# Reviewing a minibinder against the SNAP25-like protein homolog 1 fusion, isoform CRA_c

The target is 4-nitrophenylphosphatase domain and non-neuronal SNAP25-like protein homolog 1 (*C. elegans*), isoform CRA_c.

Target sequence: MRTTPARLWATGTRGTGSRTRQEYLEFRKERSKMLLSRRNQLLLEFSFWNEPQPRAGPNIYELRTYKLKPGTMIEWGNNWARAIKYRQENQEAVGGFFSQIGELYVVHHLWAYKDLQSREETRNAAWRKRGWDENVYYTVPLVRHMESRIMIPLKISPLQ

Starting binder, 64 residues: MKKEFFPLYNADPGKLTVDLFILIKDEDDPKGTVIVEGDQFKPKSEEDYQRLIDLINEFLKKQQ

Predicted complex (target, then binder):
Amino acid sequence: MRTTPARLWATGTRGTGSRTRQEYLEFRKERSKMLLSRRNQLLLEFSFWNEPQPRAGPNIYELRTYKLKPGTMIEWGNNWARAIKYRQENQEAVGGFFSQIGELYVVHHLWAYKDLQSREETRNAAWRKRGWDENVYYTVPLVRHMESRIMIPLKISPLQ
Amino acid sequence: MKKEFFPLYNADPGKLTVDLFILIKDEDDPKGTVIVEGDQFKPKSEEDYQRLIDLINEFLKKQQ
């Protein structure tokens, strides 16, 4: 997965000012011309994770998506409930979510970092904490597939 | 009712793809159900890529 920052920062707007319904319909029409796939999910927040809260930037975000073996969500949650404390020192934990409707046994963990170097340092620091290795040891086998995407906030996002 | 939108995206300009991930929380349900709109787009040109990003930003700005 690659991004080109200069292209991500291009400026320009179209369709300022609007009537809400007409503008919404025009937005959907323009979007549909480019849409490859659409996936809506209903998720619940893990009770032991941080809730997403506004934050000042500049930050980059990492969305880690895990597709778990069926039947393992509670075990995943129990291990992460004990371990989330190891990932708080740099305010990196943004939110954790698990699927209720849509593709089942899907988890999303959202992390914030200053940059990719900070991400590497923060993740390496966690390995020096007693108990983090147990979390990895017990949760990796529950995963069928995992994906990491570096995410950029849109300008209007409370997450900057 | 009020909703909070946390829109994030990953973009690959070399392949002209955009993965849009929008967390939508209900302010009246501070810890509970979250709706995610996870769309993948494949604009056909760099101009359409930028137009998509601009359209999403502009539309969501008006929802606040």

All structures and effects described here are computed, from predicted complexes scored at the binding interface; none is measured.

## p.Val36Ile + p.Pro43Ala + p.Arg51Lys

This variant changes two positions on the binder's third strand and one on its helix. The modelled interaction gets much stronger, and the variant becomes the running best. Val36 packs only on target Leu43; Ile36 reaches target Leu43, Leu44, Glu45 and Phe97, and its backbone hydrogen bond moves from target Gln41 to Leu43. Residue 43 stays at the fringe in either form. Arg51 gives up a salt bridge with target Glu30, while Lys51 packs on target Met34. The larger greasy side chain at 36 probably helps, but the pose shifts and the three changes are not separated.

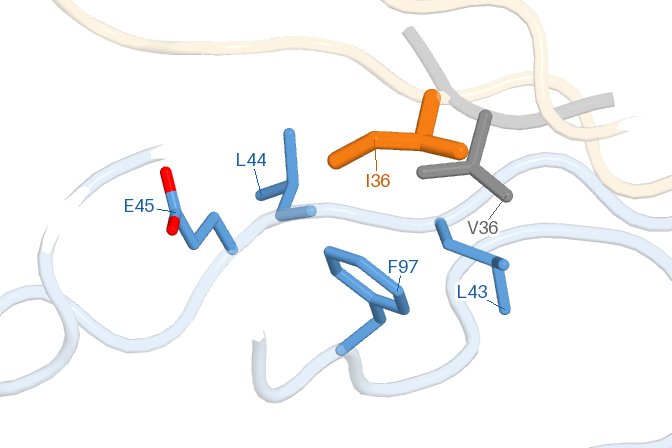
Val36 (gray) and its replacement Ile36 (orange), with target residues Leu43, Leu44, Glu45 and Phe97 in blue. In every panel, a dashed line is a polar contact in that particular model; the description keeps to bonds found in a majority of the models.

## p.Phe6Tyr + p.Gln40Asp + p.Ile53Leu

These changes fall on the first strand, the third strand and the helix. Together they are predicted to bind worse, so the running best stays. Phe6 lies against target Pro52, Pro158 and Leu159; Tyr6 keeps the last two but loses Pro52. At position 40 the backbone hydrogen bond moves from target Arg39 to Ser37. Leu53 holds the same target Leu154 as Ile53. Ile36 also loses its backbone bond to target Leu43 and its contact with Phe97. Tyrosine's added polarity may sit poorly among prolines and leucine, though the loss can't be pinned on any one change.

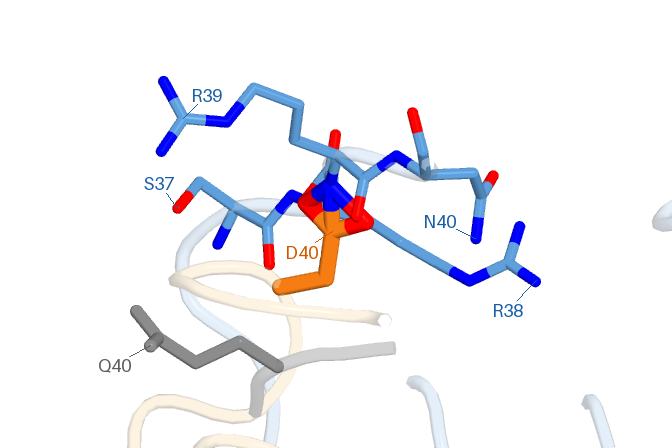
Gln40 replaced by Asp40, near target residues Ser37, Arg38, Arg39 and Asn40.

## p.Asp19Ile + p.Phe41Ile + p.Leu55Phe

Here the second strand, the third strand and the helix each change once. Computed binding goes down sharply, and the running best is kept. Asp19 forms a salt bridge with target Arg149, which Ile19 can only pack against. Ile41 keeps target Arg31 and Leu35 but loses Arg38. Leu55 touches target Phe27, Glu30, Arg31 and Met34; Phe55 keeps only Phe27. Losing the negative charge opposite Arg149 is one likely cost, but the three effects are mixed.

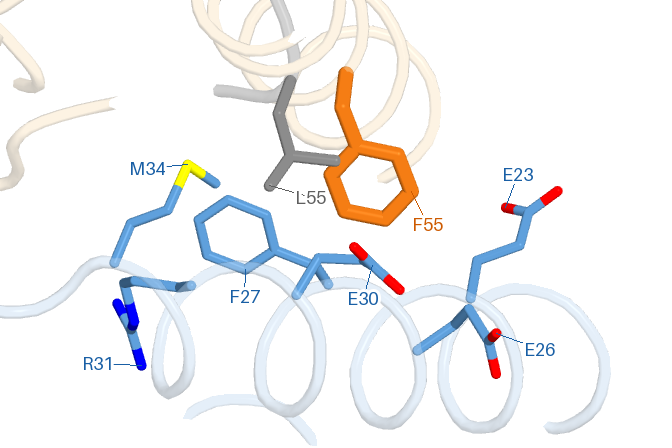
Leu55 replaced by Phe55, near target residues Glu23, Glu26, Phe27, Glu30, Arg31 and Met34.

## p.Phe41Trp

This single change enlarges an aromatic residue on the third strand. It is expected to be a weaker binder, so Phe41 remains in the running best. Trp41 keeps target Arg31, Leu35 and Arg38 and even adds Phe27. Elsewhere, however, Ile36 loses its backbone bond to target Leu43 and its packing on Phe97, and Leu23 leaves target Pro52. The bulkier ring may gain its local contact only by disturbing the neighbouring fit.

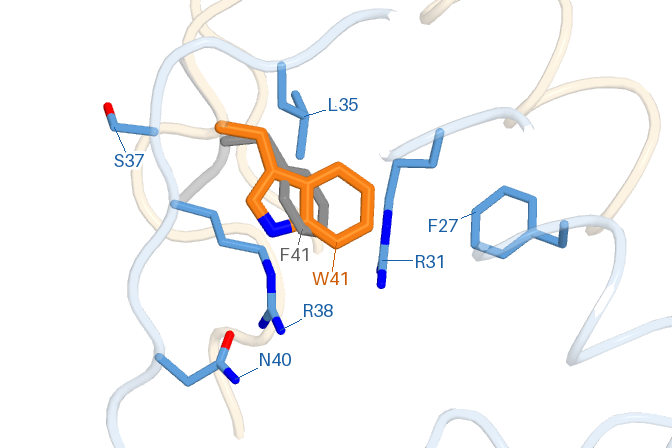
Phe41 replaced by Trp41, near target residues Phe27, Arg31, Leu35, Ser37, Arg38 and Asn40.

## p.Leu8Phe

Position 8 is on the first strand, facing a greasy patch of the target. The variant brings a plain predicted gain and becomes the running best. Leu8 packs on target Tyr61, Leu110, Met151 and Pro153; Phe8 keeps all four and adds Ile152. Nearby, the Lys3 side chain now hydrogen-bonds to the backbone of target Gly12, and Met1 meets target Leu8. Asn10 loses its contact with target Met151. A larger aromatic side chain plausibly fills this hydrophobic patch better.

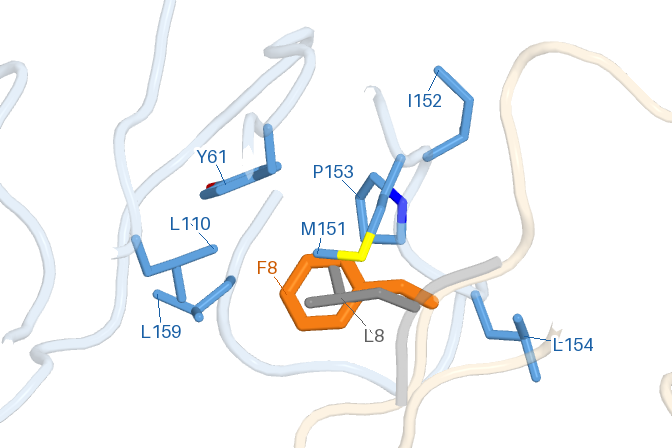
Leu8 replaced by Phe8, near target residues Tyr61, Leu110, Met151, Ile152, Pro153, Leu154 and Leu159.

## p.Asn10Met

Two residues further along the same strand, a polar side chain becomes a greasy one. The modelled interaction gets weaker, and the running best keeps Asn10. Asn10 packs on target Arg149. Met10 swaps that for target Tyr61, Met151, Pro153 and Leu159, a longer list of contacts. The pose shifts, though, and the contacts of Met1 with target Leu8 and Lys3 with Gly12 disappear. Those losses may outweigh the local gain.

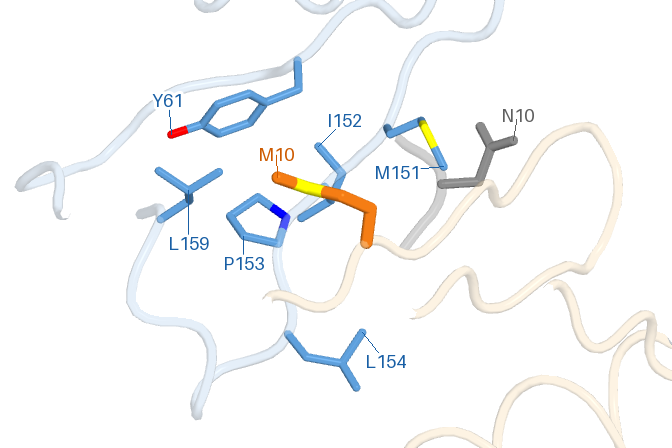
Asn10 replaced by Met10, near target residues Tyr61, Met151, Ile152, Pro153, Leu154 and Leu159.

## p.Lys44Arg

Position 44 is in the loop after the third strand. Computed binding is essentially unchanged, and the running best stays with lysine. Both residues keep a backbone hydrogen bond with target Met34 and pack on Met34, Leu35 and Leu36. Only the lysine side chain's hydrogen bond to the backbone of target Lys33 is lost. Both side chains are long and positively charged, which probably explains why one replaces the other so easily.

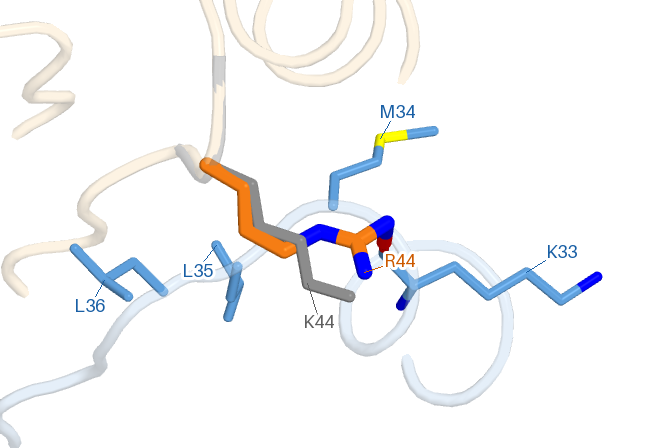
Lys44 replaced by Arg44, near target residues Lys33, Met34, Leu35 and Leu36.

## p.Tyr9Trp

Tyr9 sits mid-strand, between Phe8 and Asn10. Replacing it with tryptophan is predicted to weaken binding, so the running best is unchanged. Trp9 keeps everything Tyr9 has: the backbone hydrogen bond with target Ile152 and packing on Ile152 and Leu154. The differences lie nearby, where Asn10 leaves target Arg149 and Asn57 leaves target Leu154. The contacts at position 9 itself don't explain the loss; tryptophan's extra bulk may be unwelcome.

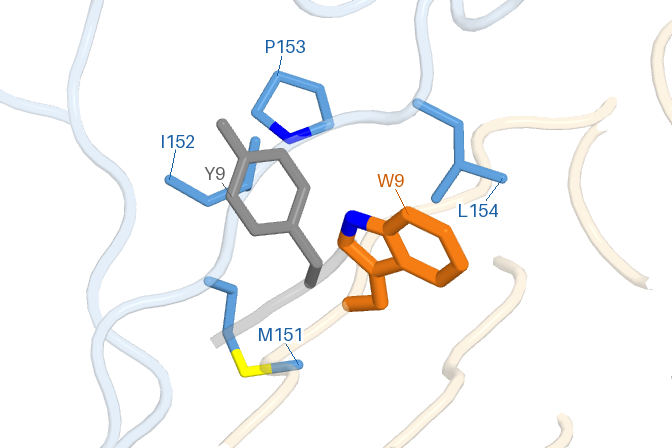
Tyr9 replaced by Trp9, near target residues Met151, Ile152, Pro153 and Leu154.

## p.Ile36Leu

This change keeps the size and greasiness of the side chain but moves its branch point. The predicted loss is large, and Ile36 stays in the running best. Leu36 gives up target Leu43, Leu44, Glu45 and Phe97 for His108 alone, and its backbone hydrogen bond moves from target Leu43 to Gln41. The pose shifts as well. Since size and polarity match, side-chain shape is the likely difference.

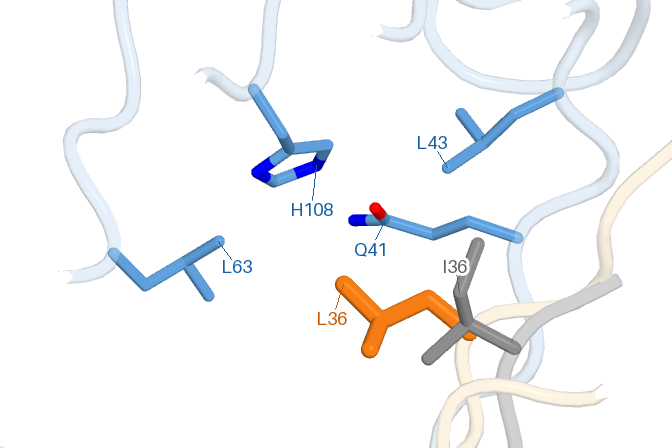
Ile36 replaced by Leu36, near target residues Gln41, Leu43, Leu63 and His108.

## p.Asp19Phe + p.Ile36Val + p.Ala43Tyr

One change is on the second strand and two are on the third. The variant is expected to be a much weaker binder and is set aside. Phe19 packs on target Arg149 and Met151 but can't form the salt bridge of Asp19. Val36 loses the backbone bond to target Leu43 and is left at the edge of Gln40, Gln41 and Leu43. Tyr43 finds no lasting target contact. The smaller side chain at 36 may leave space unfilled, but the three contributions aren't resolved.

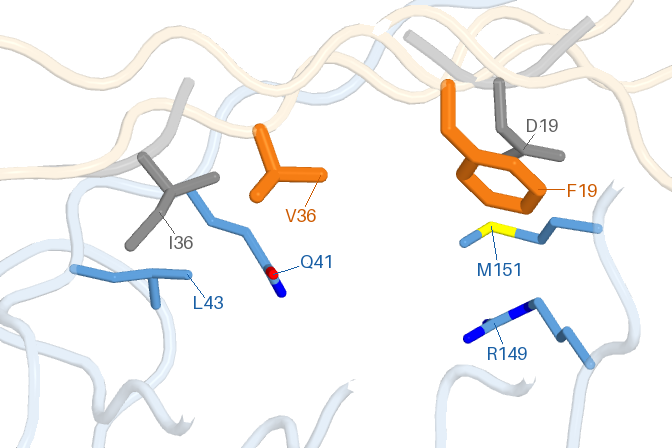
Ile36 replaced by Val36 and Asp19 by Phe19, near target residues Gln41, Leu43, Arg149 and Met151.

## p.Asn10Asp + p.Asp29Asn + p.Ile56Val

These changes touch the first strand, a loop and the helix. Computed binding comes out about level, so the running best stands. Asp10 forms a salt bridge with target Arg149, where Asn10 only packs. Asn29 loses a marginal contact with target Arg2. Val56 keeps target Phe27 and adds Leu154. Against this, Phe21 loses target Leu43 and Phe97, which may offset the new charge pairing.

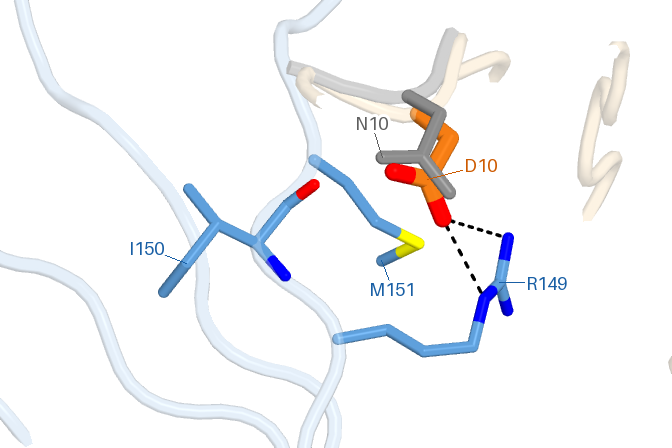
Asn10 replaced by Asp10, near target residues Arg149, Ile150 and Met151.

## p.Ile35Leu + p.Ile36Leu + p.Asp39Glu

All three changes are on the third strand. Binding is predicted to be much worse, and the running best is retained. Ile35 packs on target Pro5, Leu8 and Leu42, whereas Leu35 only grazes Asn40, Gln41 and Leu42. Leu36 again trades its set of contacts for target His108. Glu39 keeps the salt bridge with target Arg38 and adds one with Arg31, but loses a hydrogen bond to Asn40. Leu36 alone already brings a large predicted loss, so it probably contributes here; the other two remain unresolved.

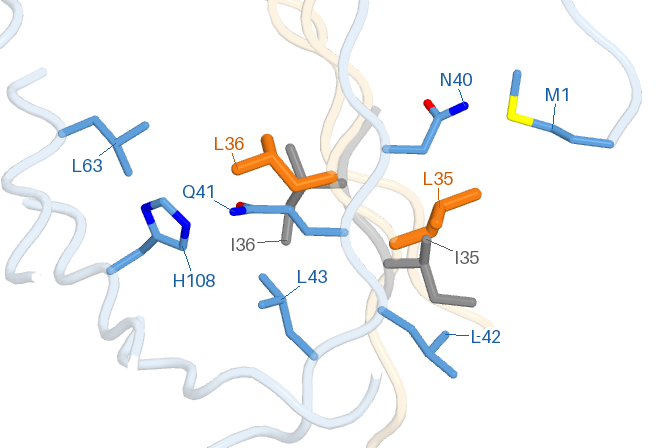
Ile36 and Ile35 replaced by Leu36 and Leu35, near target residues Met1, Asn40, Gln41, Leu42, Leu43, Leu63 and His108.

## p.Ala11Ile + p.Leu55Tyr + p.Ile56Met

One change follows the first strand and two are on the helix. The modelled interaction gets far weaker, leaving the running best in place. Ala11 has a backbone hydrogen bond with target Ile150 and packs on Ile150 and Ile152; Ile11 keeps no steady contact. Tyr55 holds target Phe27 and Arg31, gains Tyr24, and loses Glu30 and Met34. Met56 swaps target Phe27 for Leu154. The bulk added at 11 may be poorly tolerated, though the pose shift blurs the cause.

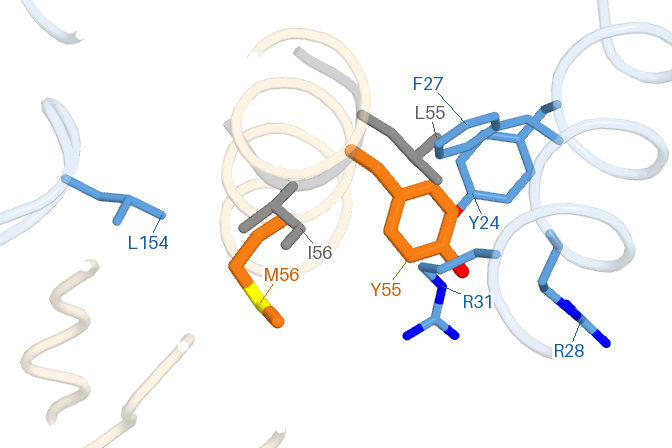
Leu55 replaced by Tyr55 and Ile56 by Met56, near target residues Tyr24, Phe27, Arg28, Arg31 and Leu154.

## p.Phe5Ile + p.Pro7Leu + p.Phe59Ile

Two changes are on the first strand and one is near the end of the helix. A large predicted loss follows, and the running best doesn't move. Residue 5 remains on the margin of target Ser157 and Pro158. Leu7 keeps the backbone hydrogen bond with target Leu154 and swaps Ser157 for Ile156. Phe59 packs on target Tyr24 and Phe27; Ile59 touches Trp9 instead. Losing an aromatic partner for two aromatic target residues may matter most, but this is unproven.

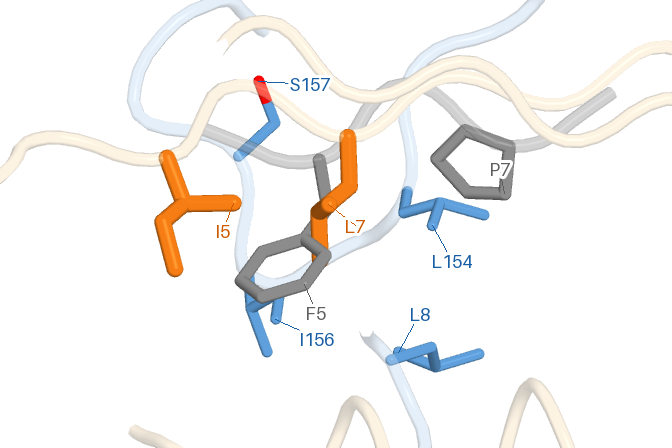
Pro7 replaced by Leu7 and Phe5 by Ile5, near target residues Leu8, Leu154, Ile156 and Ser157.

## p.Lys31Glu + p.Lys44Ile + p.Gln63Asp

Two loop positions and one near the helix's end change here. Computed binding drops heavily, so the running best carries on. Lys44 has two hydrogen bonds, one from its side chain to the backbone of target Lys33 and one between backbones with Met34, plus packing on Met34, Leu35 and Leu36. Ile44 keeps none of it. Residue 31 is peripheral in both forms, and residue 63 has no steady contact in either. Losing lysine's long charged chain at 44 is the likeliest cause.

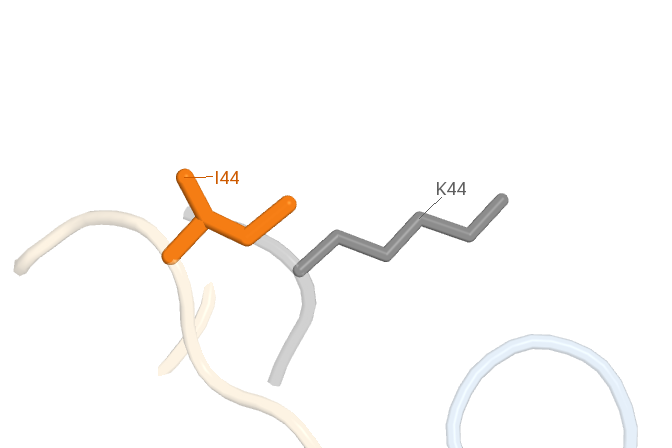
Lys44 replaced by Ile44, with no target residue close enough to be drawn.

## p.Tyr9Asp

Position 9 now receives a small, negatively charged side chain. The variant is predicted to bind much worse, and Tyr9 stays in the running best. Asp9 keeps the backbone hydrogen bond with target Ile152 but loses all packing on Ile152 and Leu154. The pose shifts, and the Lys3 hydrogen bond to target Gly12 goes too. A charge is a poor match for these greasy neighbours.

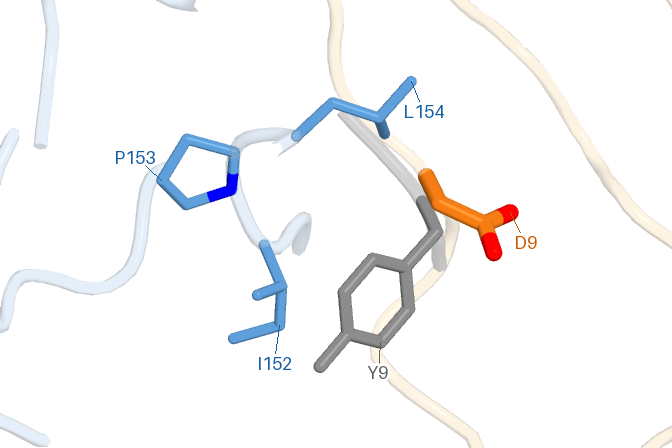
Tyr9 replaced by Asp9, near target residues Ile152, Pro153 and Leu154.

## p.Phe6Leu + p.Glu37Asp + p.Ile56Lys

The first strand, the third strand and the helix change once each. Computed binding falls a long way, and the running best is kept. Before the changes, Phe6 packs on target Pro52, Pro158 and Leu159, Glu37 pairs with Arg38 and hydrogen-bonds to Asn40, and Ile56 packs on Phe27. Afterwards the prediction doesn't settle on a reliable placement, so the new contacts can't be read. A lysine facing Phe27 may be costly, but nothing isolates it.

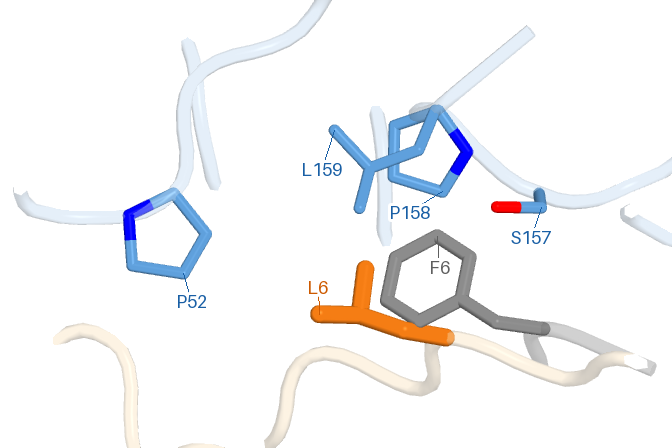
Phe6 replaced by Leu6, near target residues Pro52, Ser157, Pro158 and Leu159.

## The overall best

The best design is the start plus p.Leu8Phe, p.Val36Ile, p.Pro43Ala and p.Arg51Lys. It is predicted to bind far better than the start.

Final binder: MKKEFFPFYNADPGKLTVDLFILIKDEDDPKGTVIIEGDQFKAKSEEDYQKLIDLINEFLKKQQ

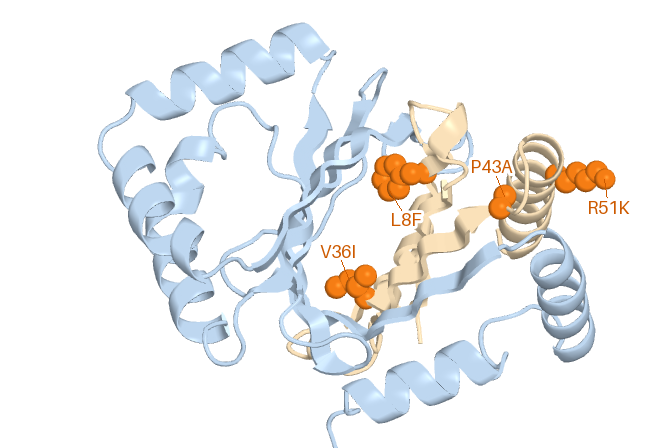
The whole final complex, with the target in pale blue, the binder in pale orange and the side chains that differ from the start as orange spheres.

## What this target wants from a binder

The predictions favor two binder strands, one along target residues 149–154 and one along 34–45, with a helix against target residues 23–34.

On the first strand, they favor a large aromatic at 8, over the patch from target Tyr61 to Pro153, and tyrosine at 9: tryptophan costs something there and aspartate much more. Position 10 suits asparagine; methionine is worse, while aspartate looks tolerable, though tested only in company.

On the third strand, position 36 is the most telling. Isoleucine is favored and leucine alone is a large predicted loss; valine also looks inferior, but only in mixed variants. Phenylalanine at 41 is preferred to tryptophan. At 44, a long positive side chain seems to be what counts, since arginine matches lysine.

Other lessons are tentative because changes came together. Keeping Asp19 opposite target Arg149, Phe6 against the prolines, and Leu55 and Phe59 on the helix is consistent with every variant. What to avoid is clearest at single positions: charge at 9, and extra bulk at 9 or 41, even when the local contacts look intact. A longer contact list, as with Met10, does not guarantee stronger predicted binding.